# Fitting a minibinder to a Sphingomonas DUF2147 protein

The target is a DUF2147 domain-containing protein from Sphingomonas, and the sequence used here may be just one domain of it.

Target: MFFMILGMMMQAAQPGSGALCDVGRAVLVDLPSTSAKNEYVETAPERSGLMKLCPQLRHGLPDGYAAANDDARARASQHYPTSAPPPPWAGIYTVDAPVMAADGQSATVAISWECSGPCGSDTVSRYIRATGGWRREGKPRVLRMY

Our 77-residue minibinder starts as: DLEEEISKEMLKRAKELLKEYGIDFEKLKVIPYKAPDLVGAYLVRVDGDEEIDYIAKEGGRYILHIVDPEEFEELFN

Predicted structure:
């Protein structure tokens, strides 16, 4: 029988912040794939509700993403550059603290994307509890486009 | 600064944003609006009066807001 071992291994893999941080981890895993060194995640707790709630997540960003620094923030906020060539492009995802449904079976999470030029969006995604973790249900709902 | 000129720029930006998401701007009509601290335009289906989005200039950027039409109408009458 494998369930006793799998159950113990699955429980041991969750760090101390609980279900909301598991949702946050799933959101980070779902970020678009990138191999360019110009995509970032906001990890400062004063700027990211997720990172304030779950600071441990700043150490496990998906491949191709780095923690945003002041240089990345300056580049991502340059929406109308006047130089030629313009500064190098940067994009930053900022994930808010997930909001759990009363039954604990779903959560919503707001995600902001800010990037160089006339670029970016604010979206909300719904995550549902499923076998093996949290899974995004449906398409992100777009609230704003920049 | 002219209200007409701002509306043309807003329409151009709205077309660009909607095209990026695959939304056919030609199926929308534009209704300019002005409030004490906000200048913008409603985007409404041509085959109805349901508002689906609005665009406004905020902090030097044109922002397309996608809001519930019922809630949006309550804010303006």
């Amino acid at each position: 029988m494998f369930f006793m071992i799998l159950g113990m291994m699955m429980q041991a893999a969750q760090p101390g912040s609980g279900a909301l941080c598991d949702v946050g981890r799933a959101v980070l895993v779902d970020l678009p794939s990138t191999s360019a060194k110009n995509e970032y995640v906001e990890t400062a707790p004063e700027r990211s509700g997720l990172m304030k709630l779950c600071p441990q997540l700043r150490h496990g960003l998906p491949d191709g993403y780095a923690a945003a620094n002041d240089d990345a923030r300056a580049r991502a906020s340059q929406h109308y550059p006047t130089s030629a060539p313009p500064p190098p492009w940067a994009g930053i995802y900022t994930v808010d603290a997930p909001v759990m449904a009363a039954d604990g079976q779903s959560a919503t999470v707001a995600i902001s994307w800010e990037c160089s030029g006339p670029c970016g969006s604010d979206t909300v995604s719904r995550y549902i509890r499923a076998t093996g973790g949290w899974r995004r249900e449906g398409k992100p709902r777009v609230l704003r486009m920049y | 600064d002219l209200e007409e000129e701002i509306s043309k720029e807003m329409l151009k930006r709205a077309k660009e944003l909607l095209k990026e998401y695959g939304i056919d701007f030609e199926k929308l009509k534009v209704i300019p609006y002005k409030a004490p601290d906000l200048v913008g335009a409603y985007l409404v289906r041509v085959d109805g009066d349901e508002e689906i989005d609005y665009i406004a200039k905020e902090g030097g950027r044109y922002i397309l807001h996608i809001v519930d039409p019922e809630e949006f109408e309550e804010l303006f009458n």

The site on the target includes strand residues Ser121 and Arg141 through Met145. Loops contribute His79, Tyr80, Gly117 through Cys119, Lys139, Pro140 and Tyr146.

Every structure and every gain or loss of binding below is a computed prediction, unconfirmed by measurement. All mutations are in the binder, and each mutant is built on and compared with the current lead, the best design so far. That is initially the starting design, which has no reliable modelled position on the target.

## The binder's first helix and fourth strand

True or false: R13P + R61F + L64K would cost the binder some of its binding. True, a loss is predicted. Neither design docks convincingly, so there are no contacts to compare. Proline may disrupt the first helix at position 13, but the two changes in the fourth strand could matter as much.

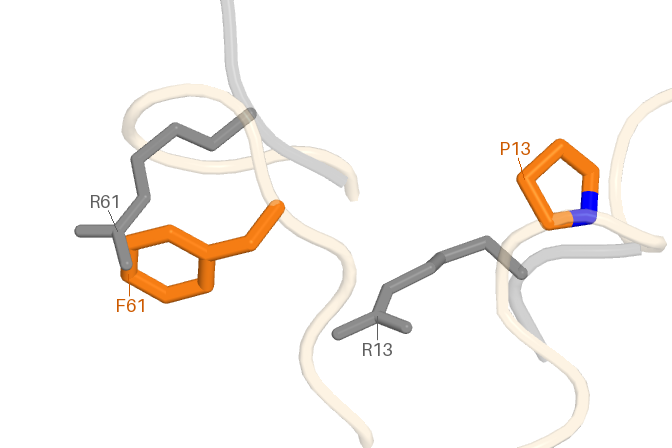
R61F and R13P with the old binder laid onto the new pose and no target residue near enough to draw; close-ups show old side chains in gray, new ones in orange and target residues in blue. Only one of the repeated predictions is pictured each time, with dashes for its possible hydrogen bonds; only those that persist from model to model count as bonds in the text.

Would L18E + Y62K + L64F hurt the binder's grip? Yes, it is expected to weaken it. Charges replace a leucine in the first helix and a tyrosine in the fourth strand, which could disturb the binder's own packing. With no dependable pose, that remains a guess.

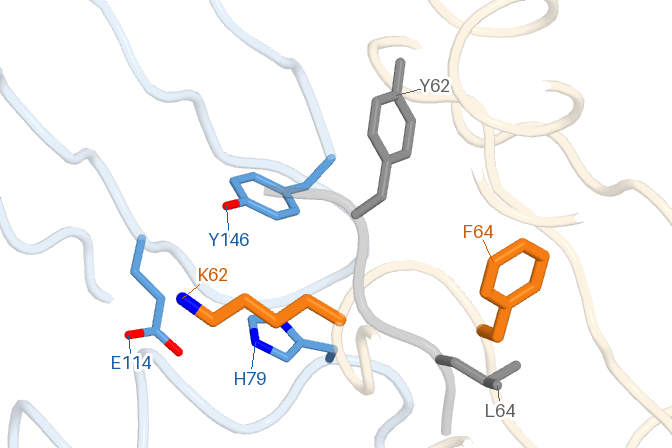
Y62K and L64F near target His79, Glu114 and Tyr146, with the old binder laid onto the new pose.

Is binding preserved in R13N + I63T? No, predicted binding is reduced. The helix loses a long, charged side chain and the strand trades a hydrophobic one for a smaller, polar one. The placement is still too uncertain to say which matters.

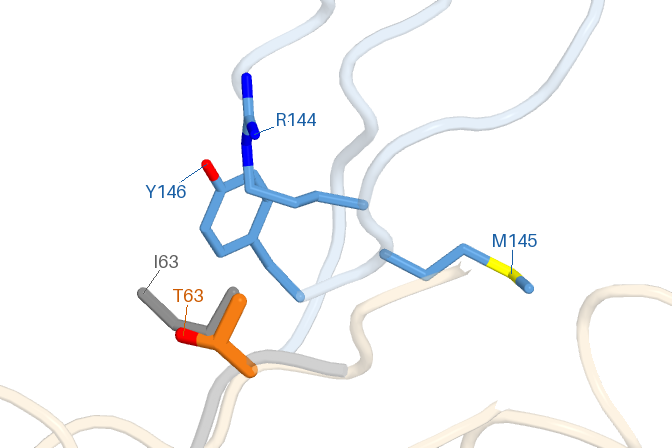
I63T beside target Arg144, Met145 and Tyr146.

Is R61N + Y62M + I63L an upgrade? No, it is a predicted downgrade. Three neighbors in the fourth strand change at once without producing a credible complex, so contacts offer no explanation. The starting design stays in the lead.

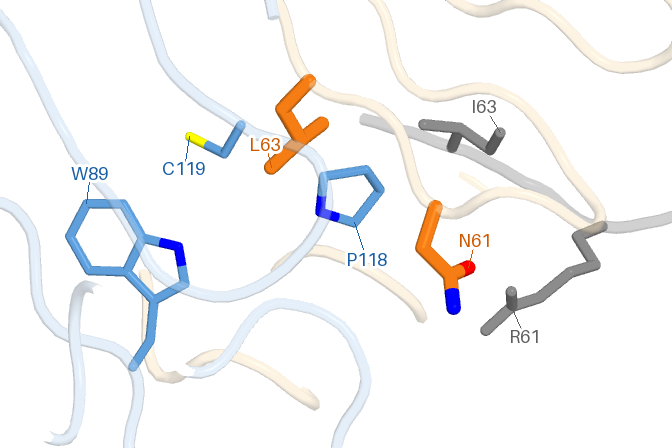
I63L and R61N near target Trp89, Pro118 and Cys119, with the old binder laid onto the new pose.

## The binder's third strand

Should we expect E51K to keep, gain or lose binding? It is predicted to gain, and becomes the current lead. The binder now takes a definite pose, with its fourth strand paired against the target's Leu143 and Met145. Yet Lys51 makes no lasting contact with the target. Reversing the charge may help indirectly, through electrostatics or the binder's own fold.

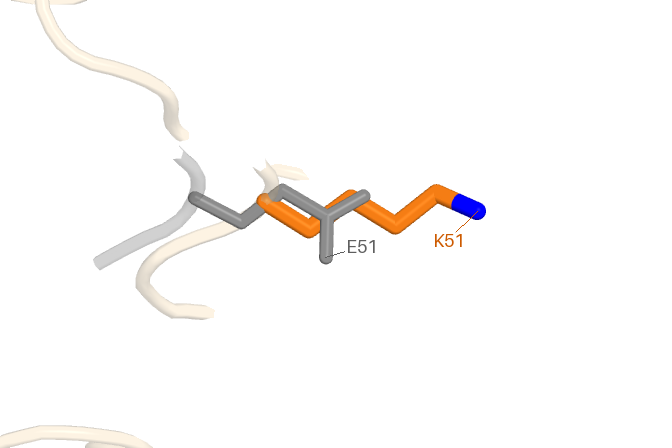
E51K, with no target residue close enough to draw.

## The binder's fourth strand along the target's edge

True or false: L64I would give up some binding. True, according to the prediction. In the lead, binder Leu64 packs against target Met145, and their backbones share a hydrogen bond. With isoleucine, the pose becomes uncertain. The two side chains are the same size, so branching right next to the backbone may be the problem.

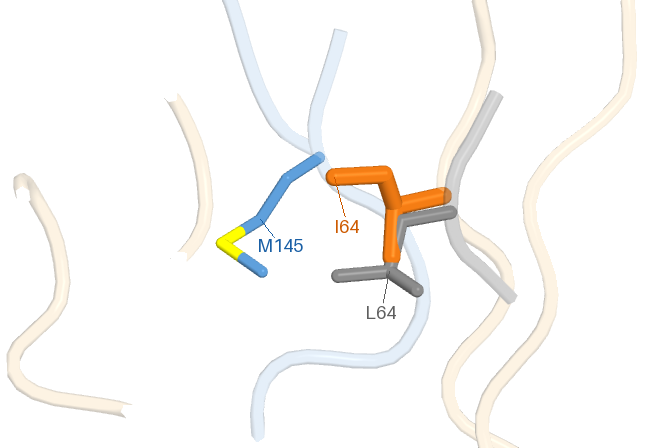
L64I next to target Met145.

Would L18V + L64V + I66V loosen the binder's hold? Yes, modelled binding weakens, and the docking is no longer reliable. Binder Leu18 has no steady target contact in the lead, but Ile66 rests on target Val142 and Leu143 and forms a backbone hydrogen bond with the latter. Valine at 64 repeats isoleucine's early branching, though this mutant cannot single it out.

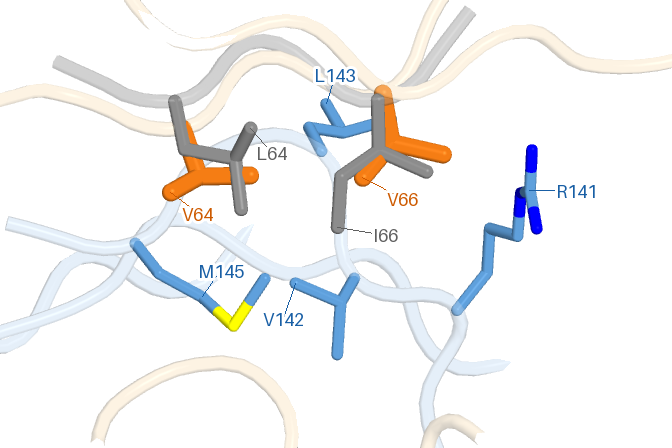
I66V and L64V alongside target Arg141, Val142, Leu143 and Met145.

Does binding survive R61K + I63P + P69L? No, it is predicted to fall sharply. In the lead, binder Arg61 hydrogen-bonds to target His79 and the Cys119 backbone while packing on His79, Tyr80 and Tyr146. Binder Ile63 lies against target Arg144 and Tyr146, whereas Pro69 only grazes Arg141 and Leu143. The mutant has no settled pose. Lysine cannot reproduce arginine's spread of hydrogen bonds, and proline may distort the pairing strand.

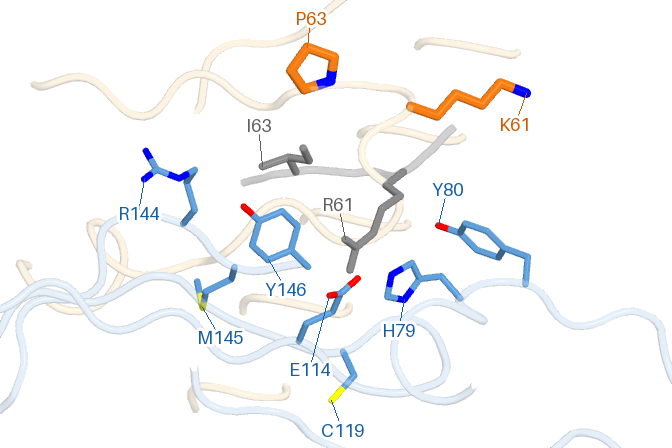
R61K and I63P laid onto the earlier design's pose, near target His79, Tyr80, Cys119, Arg144 and Tyr146.

Is L64S a step up? No, it is a large predicted step down, with no trustworthy pose. Serine keeps the backbone atoms that bond to target Met145 but has little hydrophobic surface to offer its side chain. Backbone pairing alone seems insufficient here.

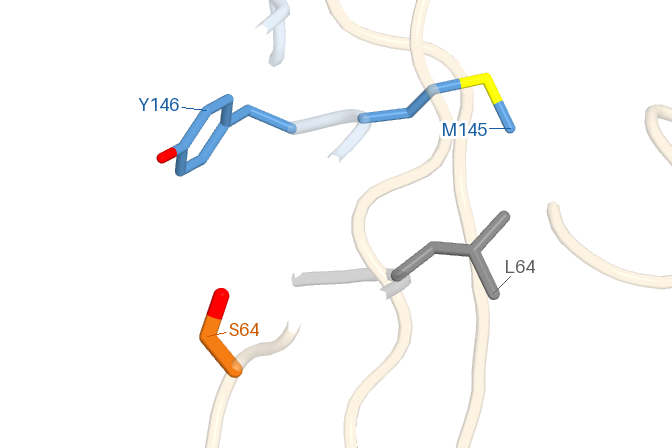
L64S laid onto the earlier design's pose, beside target Met145 and Tyr146.

## Helix and strand around target Met145 and Tyr146

Is R13K + L18F + F72M likely to keep, gain or lose binding? A loss is predicted, and the pose becomes doubtful. In the lead, binder Arg13 hydrogen-bonds to the backbones of target Pro118 and Tyr146, while Phe72, in the second helix, merely brushes target Met145. Lysine keeps the charge at 13 but may not bridge those backbones. The other two mutations could also contribute.

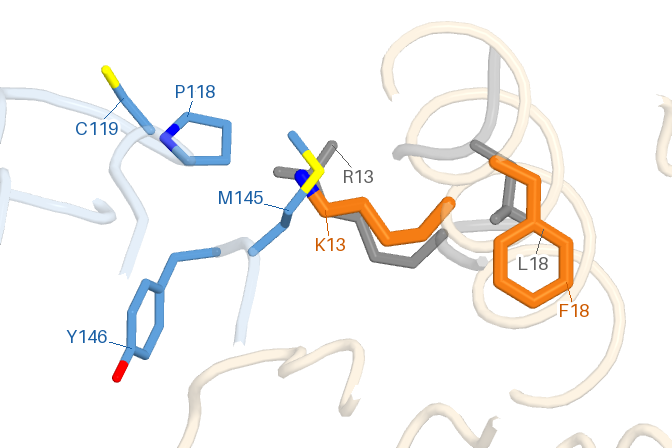
R13K and L18F with target Pro118, Cys119, Met145 and Tyr146.

True or false: R13M would sacrifice some binding. True, computed binding drops, and the binder has no clear placement. Methionine is long and flexible like arginine, but its side chain cannot donate hydrogen bonds to target Pro118 and Tyr146. This single mutation suggests that arginine's charged tip matters.

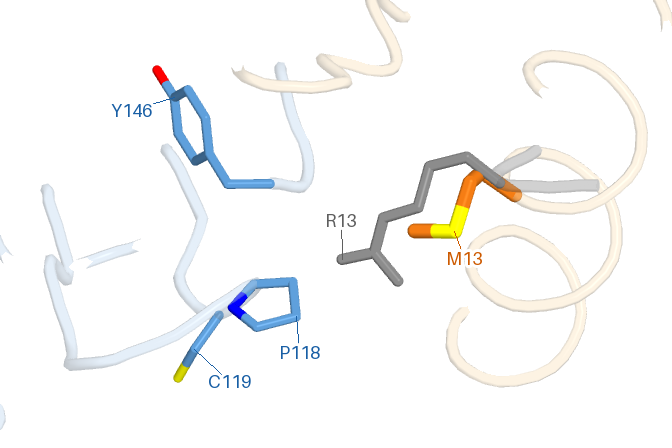
R13M near target Pro118, Cys119 and Tyr146.

Would Y21H + L64R weaken the binder's grip? Yes, that is the prediction. Binder Tyr21 and Leu64 both pack on target Met145 in the lead, and the mutant no longer docks with certainty. A smaller polar ring and a charged side chain probably make poorer neighbors for methionine, though their effects cannot be separated.

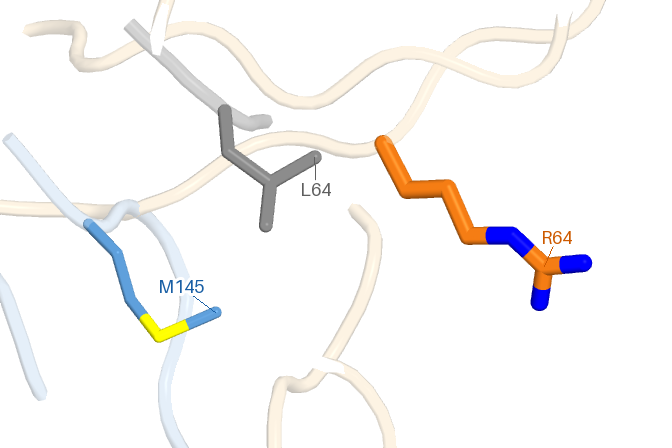
L64R laid onto the earlier design's pose, next to target Met145.

Does L64F preserve binding? No, it is expected to reduce it, and the pose is again unresolved. Phenylalanine is hydrophobic enough for target Met145, but its rigid ring may not fit where leucine does. Shape appears to count as much as greasiness.

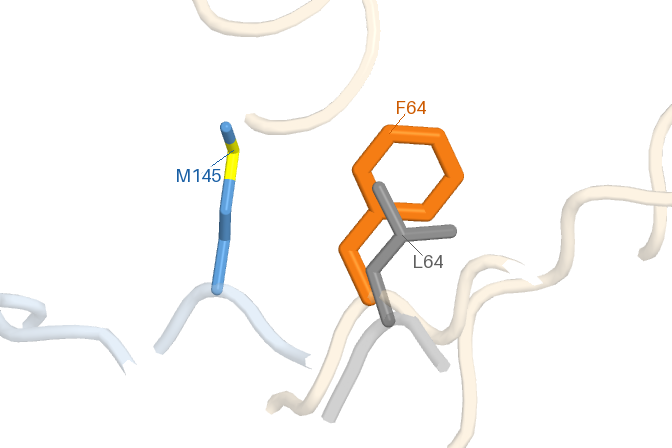
L64F beside target Met145.

Is R61L an improvement? No, it is a major predicted setback, leaving no reliable complex. Leucine lacks both arginine's reach and the groups that hydrogen-bond to target His79 and the Cys119 backbone. Despite the aromatic target residues nearby, a plain hydrophobic side chain seems a poor substitute.

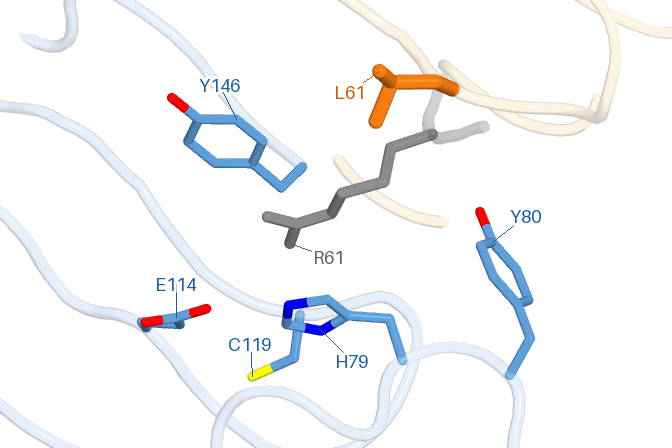
R61L laid onto the earlier design's pose, among target His79, Tyr80, Glu114, Cys119 and Tyr146.

Which way should binding go with R13Q + Y21L + I66Y? It is predicted to drop steeply, with no convincing pose. The mutant removes binder Arg13's charge, replaces the Tyr21 ring that lies on target Met145, and puts a bulky ring where Ile66 meets target Val142 and Leu143. Crowding at 66 is plausible, but no one mutation can take the blame.

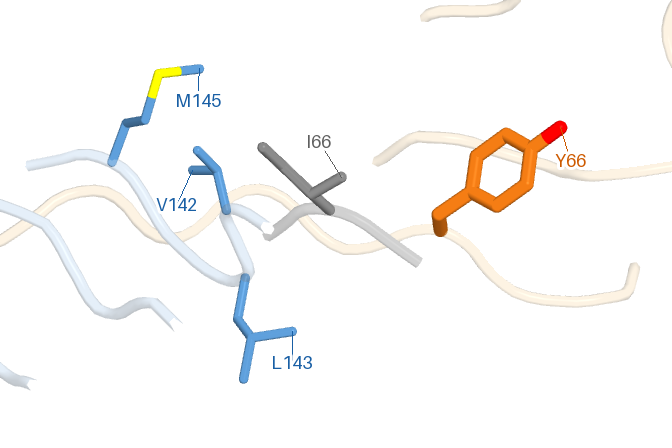
I66Y laid onto the earlier design's pose, by target Val142, Leu143 and Met145.

## The binder's first helix and the loop beyond it

True or false: I23Y + L64M + I66V would cost some binding. False; a large gain is predicted, and all three mutations carry into the current lead. Binder Ile23 has no stable target contact, but Tyr23 packs on target Lys139 and Pro140 and hydrogen-bonds to the Pro140 backbone. Binder Met64 retains both the packing and the backbone bond with target Met145, while Val66 only skims target Leu143 and Met145.

The first helix also engages more: Met10 meets target Tyr146, Ala14 meets target Met145, and Leu18 meets target Val142. Tyrosine's new foothold is an appealing explanation, since it offers both a flat ring and a hydroxyl, but no mutant tests it alone.

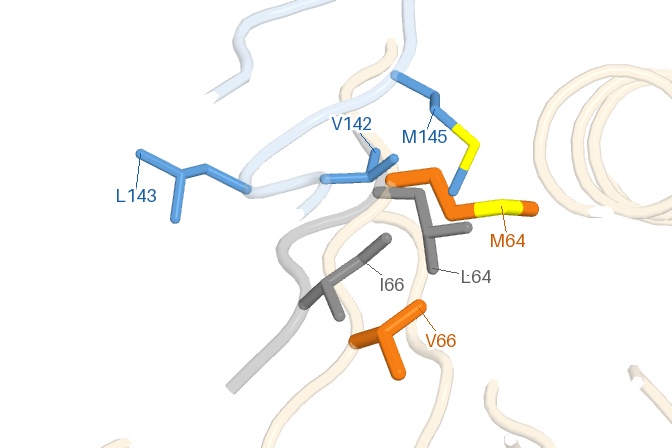
L64M and I66V against target Val142, Leu143 and Met145.

Would L18H + Y21L hurt the binder's hold? No, it is predicted to improve it, and this mutant becomes the current lead. Binder His18 packs on target Val142, as leucine does. Tyr21, which by this stage lies against target Thr123, Pro140 and Val142, gives way to a leucine touching only Pro140.

Meanwhile, binder Arg13 gains packing on target Met145, and binder Leu17 and Val66 settle against target Val142. The smaller residue at 21 may let its neighbors fit more closely, though the credit belongs to the pair. Y21L also appears in an earlier losing mutant, so its surroundings may matter.

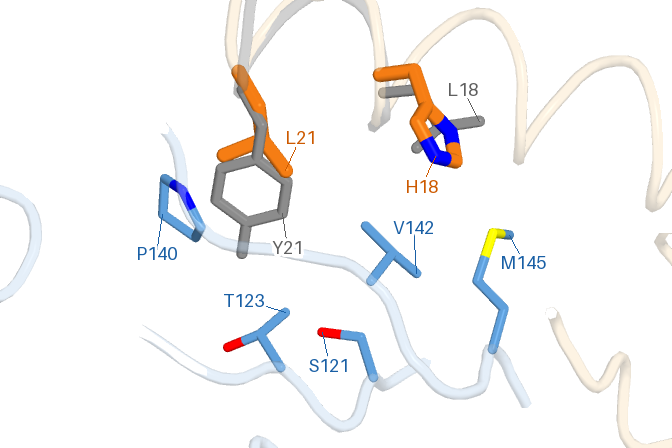
Y21L and L18H near target Ser121, Thr123, Pro140, Val142 and Met145.

## Charged residues flanking the paired strands

Is binding maintained in R13K + R61N? No, predicted binding is greatly reduced, and the pose is no longer dependable. In the lead, binder Arg13 bonds to the backbones of target Pro118 and Tyr146 and packs on Met145. Binder Arg61 bonds to target His79 and packs on it and Tyr146. Both replacements can form hydrogen bonds, but probably lack the reach or geometry for these.

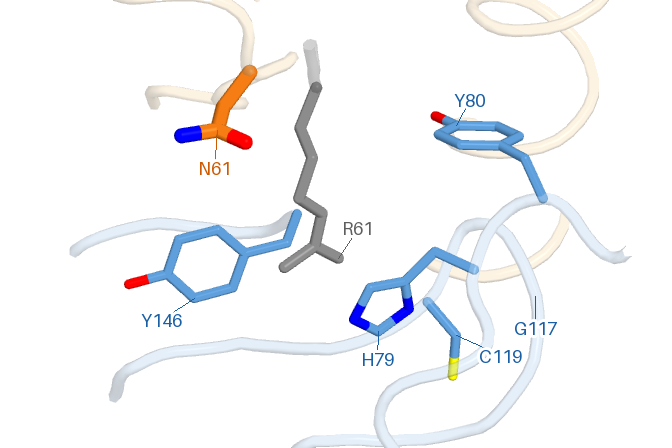
R61N near target His79, Tyr80, Gly117, Cys119 and Tyr146.

Is D47G + R61A + V66S an upgrade? No, it is a severe predicted downgrade, and the binder shifts on the target. Gly47 loses the salt bridge that binder Asp47 makes with target Lys139, and Ala61 loses arginine's hold on target His79 and Tyr146. Ser66 keeps the backbone bond to target Leu143 but not the packing on Val142 and Leu143. Binder Arg13 also stops packing on target Met145. Any of these losses could contribute.

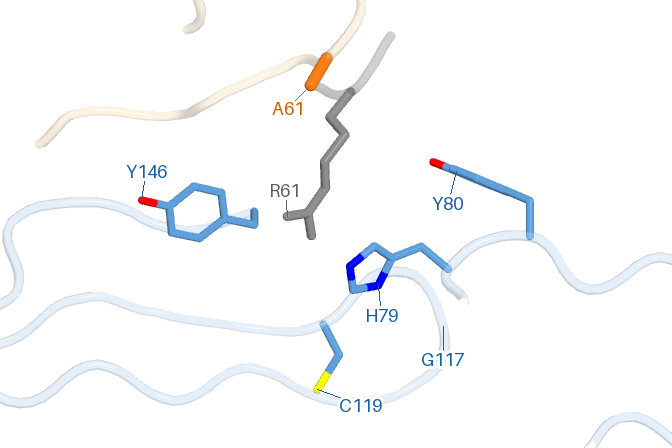
R61A near target His79, Tyr80, Gly117, Cys119 and Tyr146.

## The interface as a whole

The best design carries L18H + Y21L + I23Y + E51K + L64M + I66V. It is predicted to bind far better than the starting design, with a confidently modelled interface.

Its sequence: DLEEEISKEMLKRAKELHKELGYDFEKLKVIPYKAPDLVGAYLVRVDGDEKIDYIAKEGGRYIMHVVDPEEFEELFN

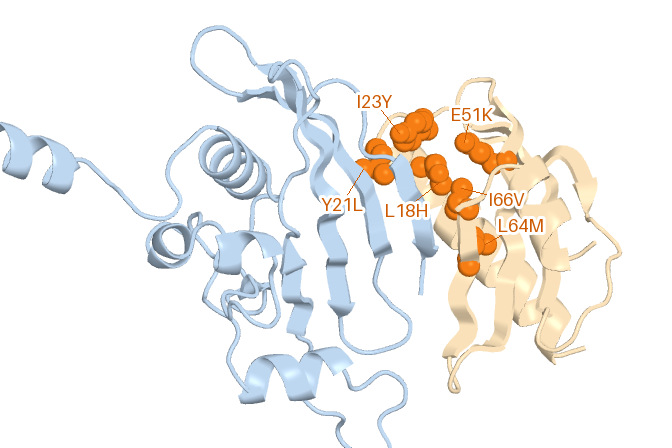
The final complex, with the target in pale blue, the binder in pale orange and side chains that differ from the start as orange spheres.

The predictions favor a binder strand that pairs with the target's backbone at Leu143 and Met145 and backs that pairing with hydrophobic packing. Position 64 suits leucine or methionine, while early-branched, aromatic, charged and small polar replacements all appear only in losing mutants. Position 66 accommodates isoleucine or valine, with tyrosine and serine best avoided on the limited evidence here. Binder Ile63 and His65 cover target Arg144, and proline is a risky choice in this strand.

They also favor keeping arginine at binder positions 13 and 61, to reach the target's Pro118 and Tyr146 backbones and its His79. Every mutant that replaces either arginine fares worse, even with lysine.

Along the binder's first helix, Met10, Ala14, Leu17, His18 and Leu21 cover target Tyr146, Met145, Val142 and Pro140. Beyond them, the favored design meets the target's Lys139 and Pro140 loop with the Gly22 backbone, a tyrosine at 23 and an acidic residue at 47. Lysine at 51 is worth keeping too, although its predicted benefit comes without any steady contact with the target.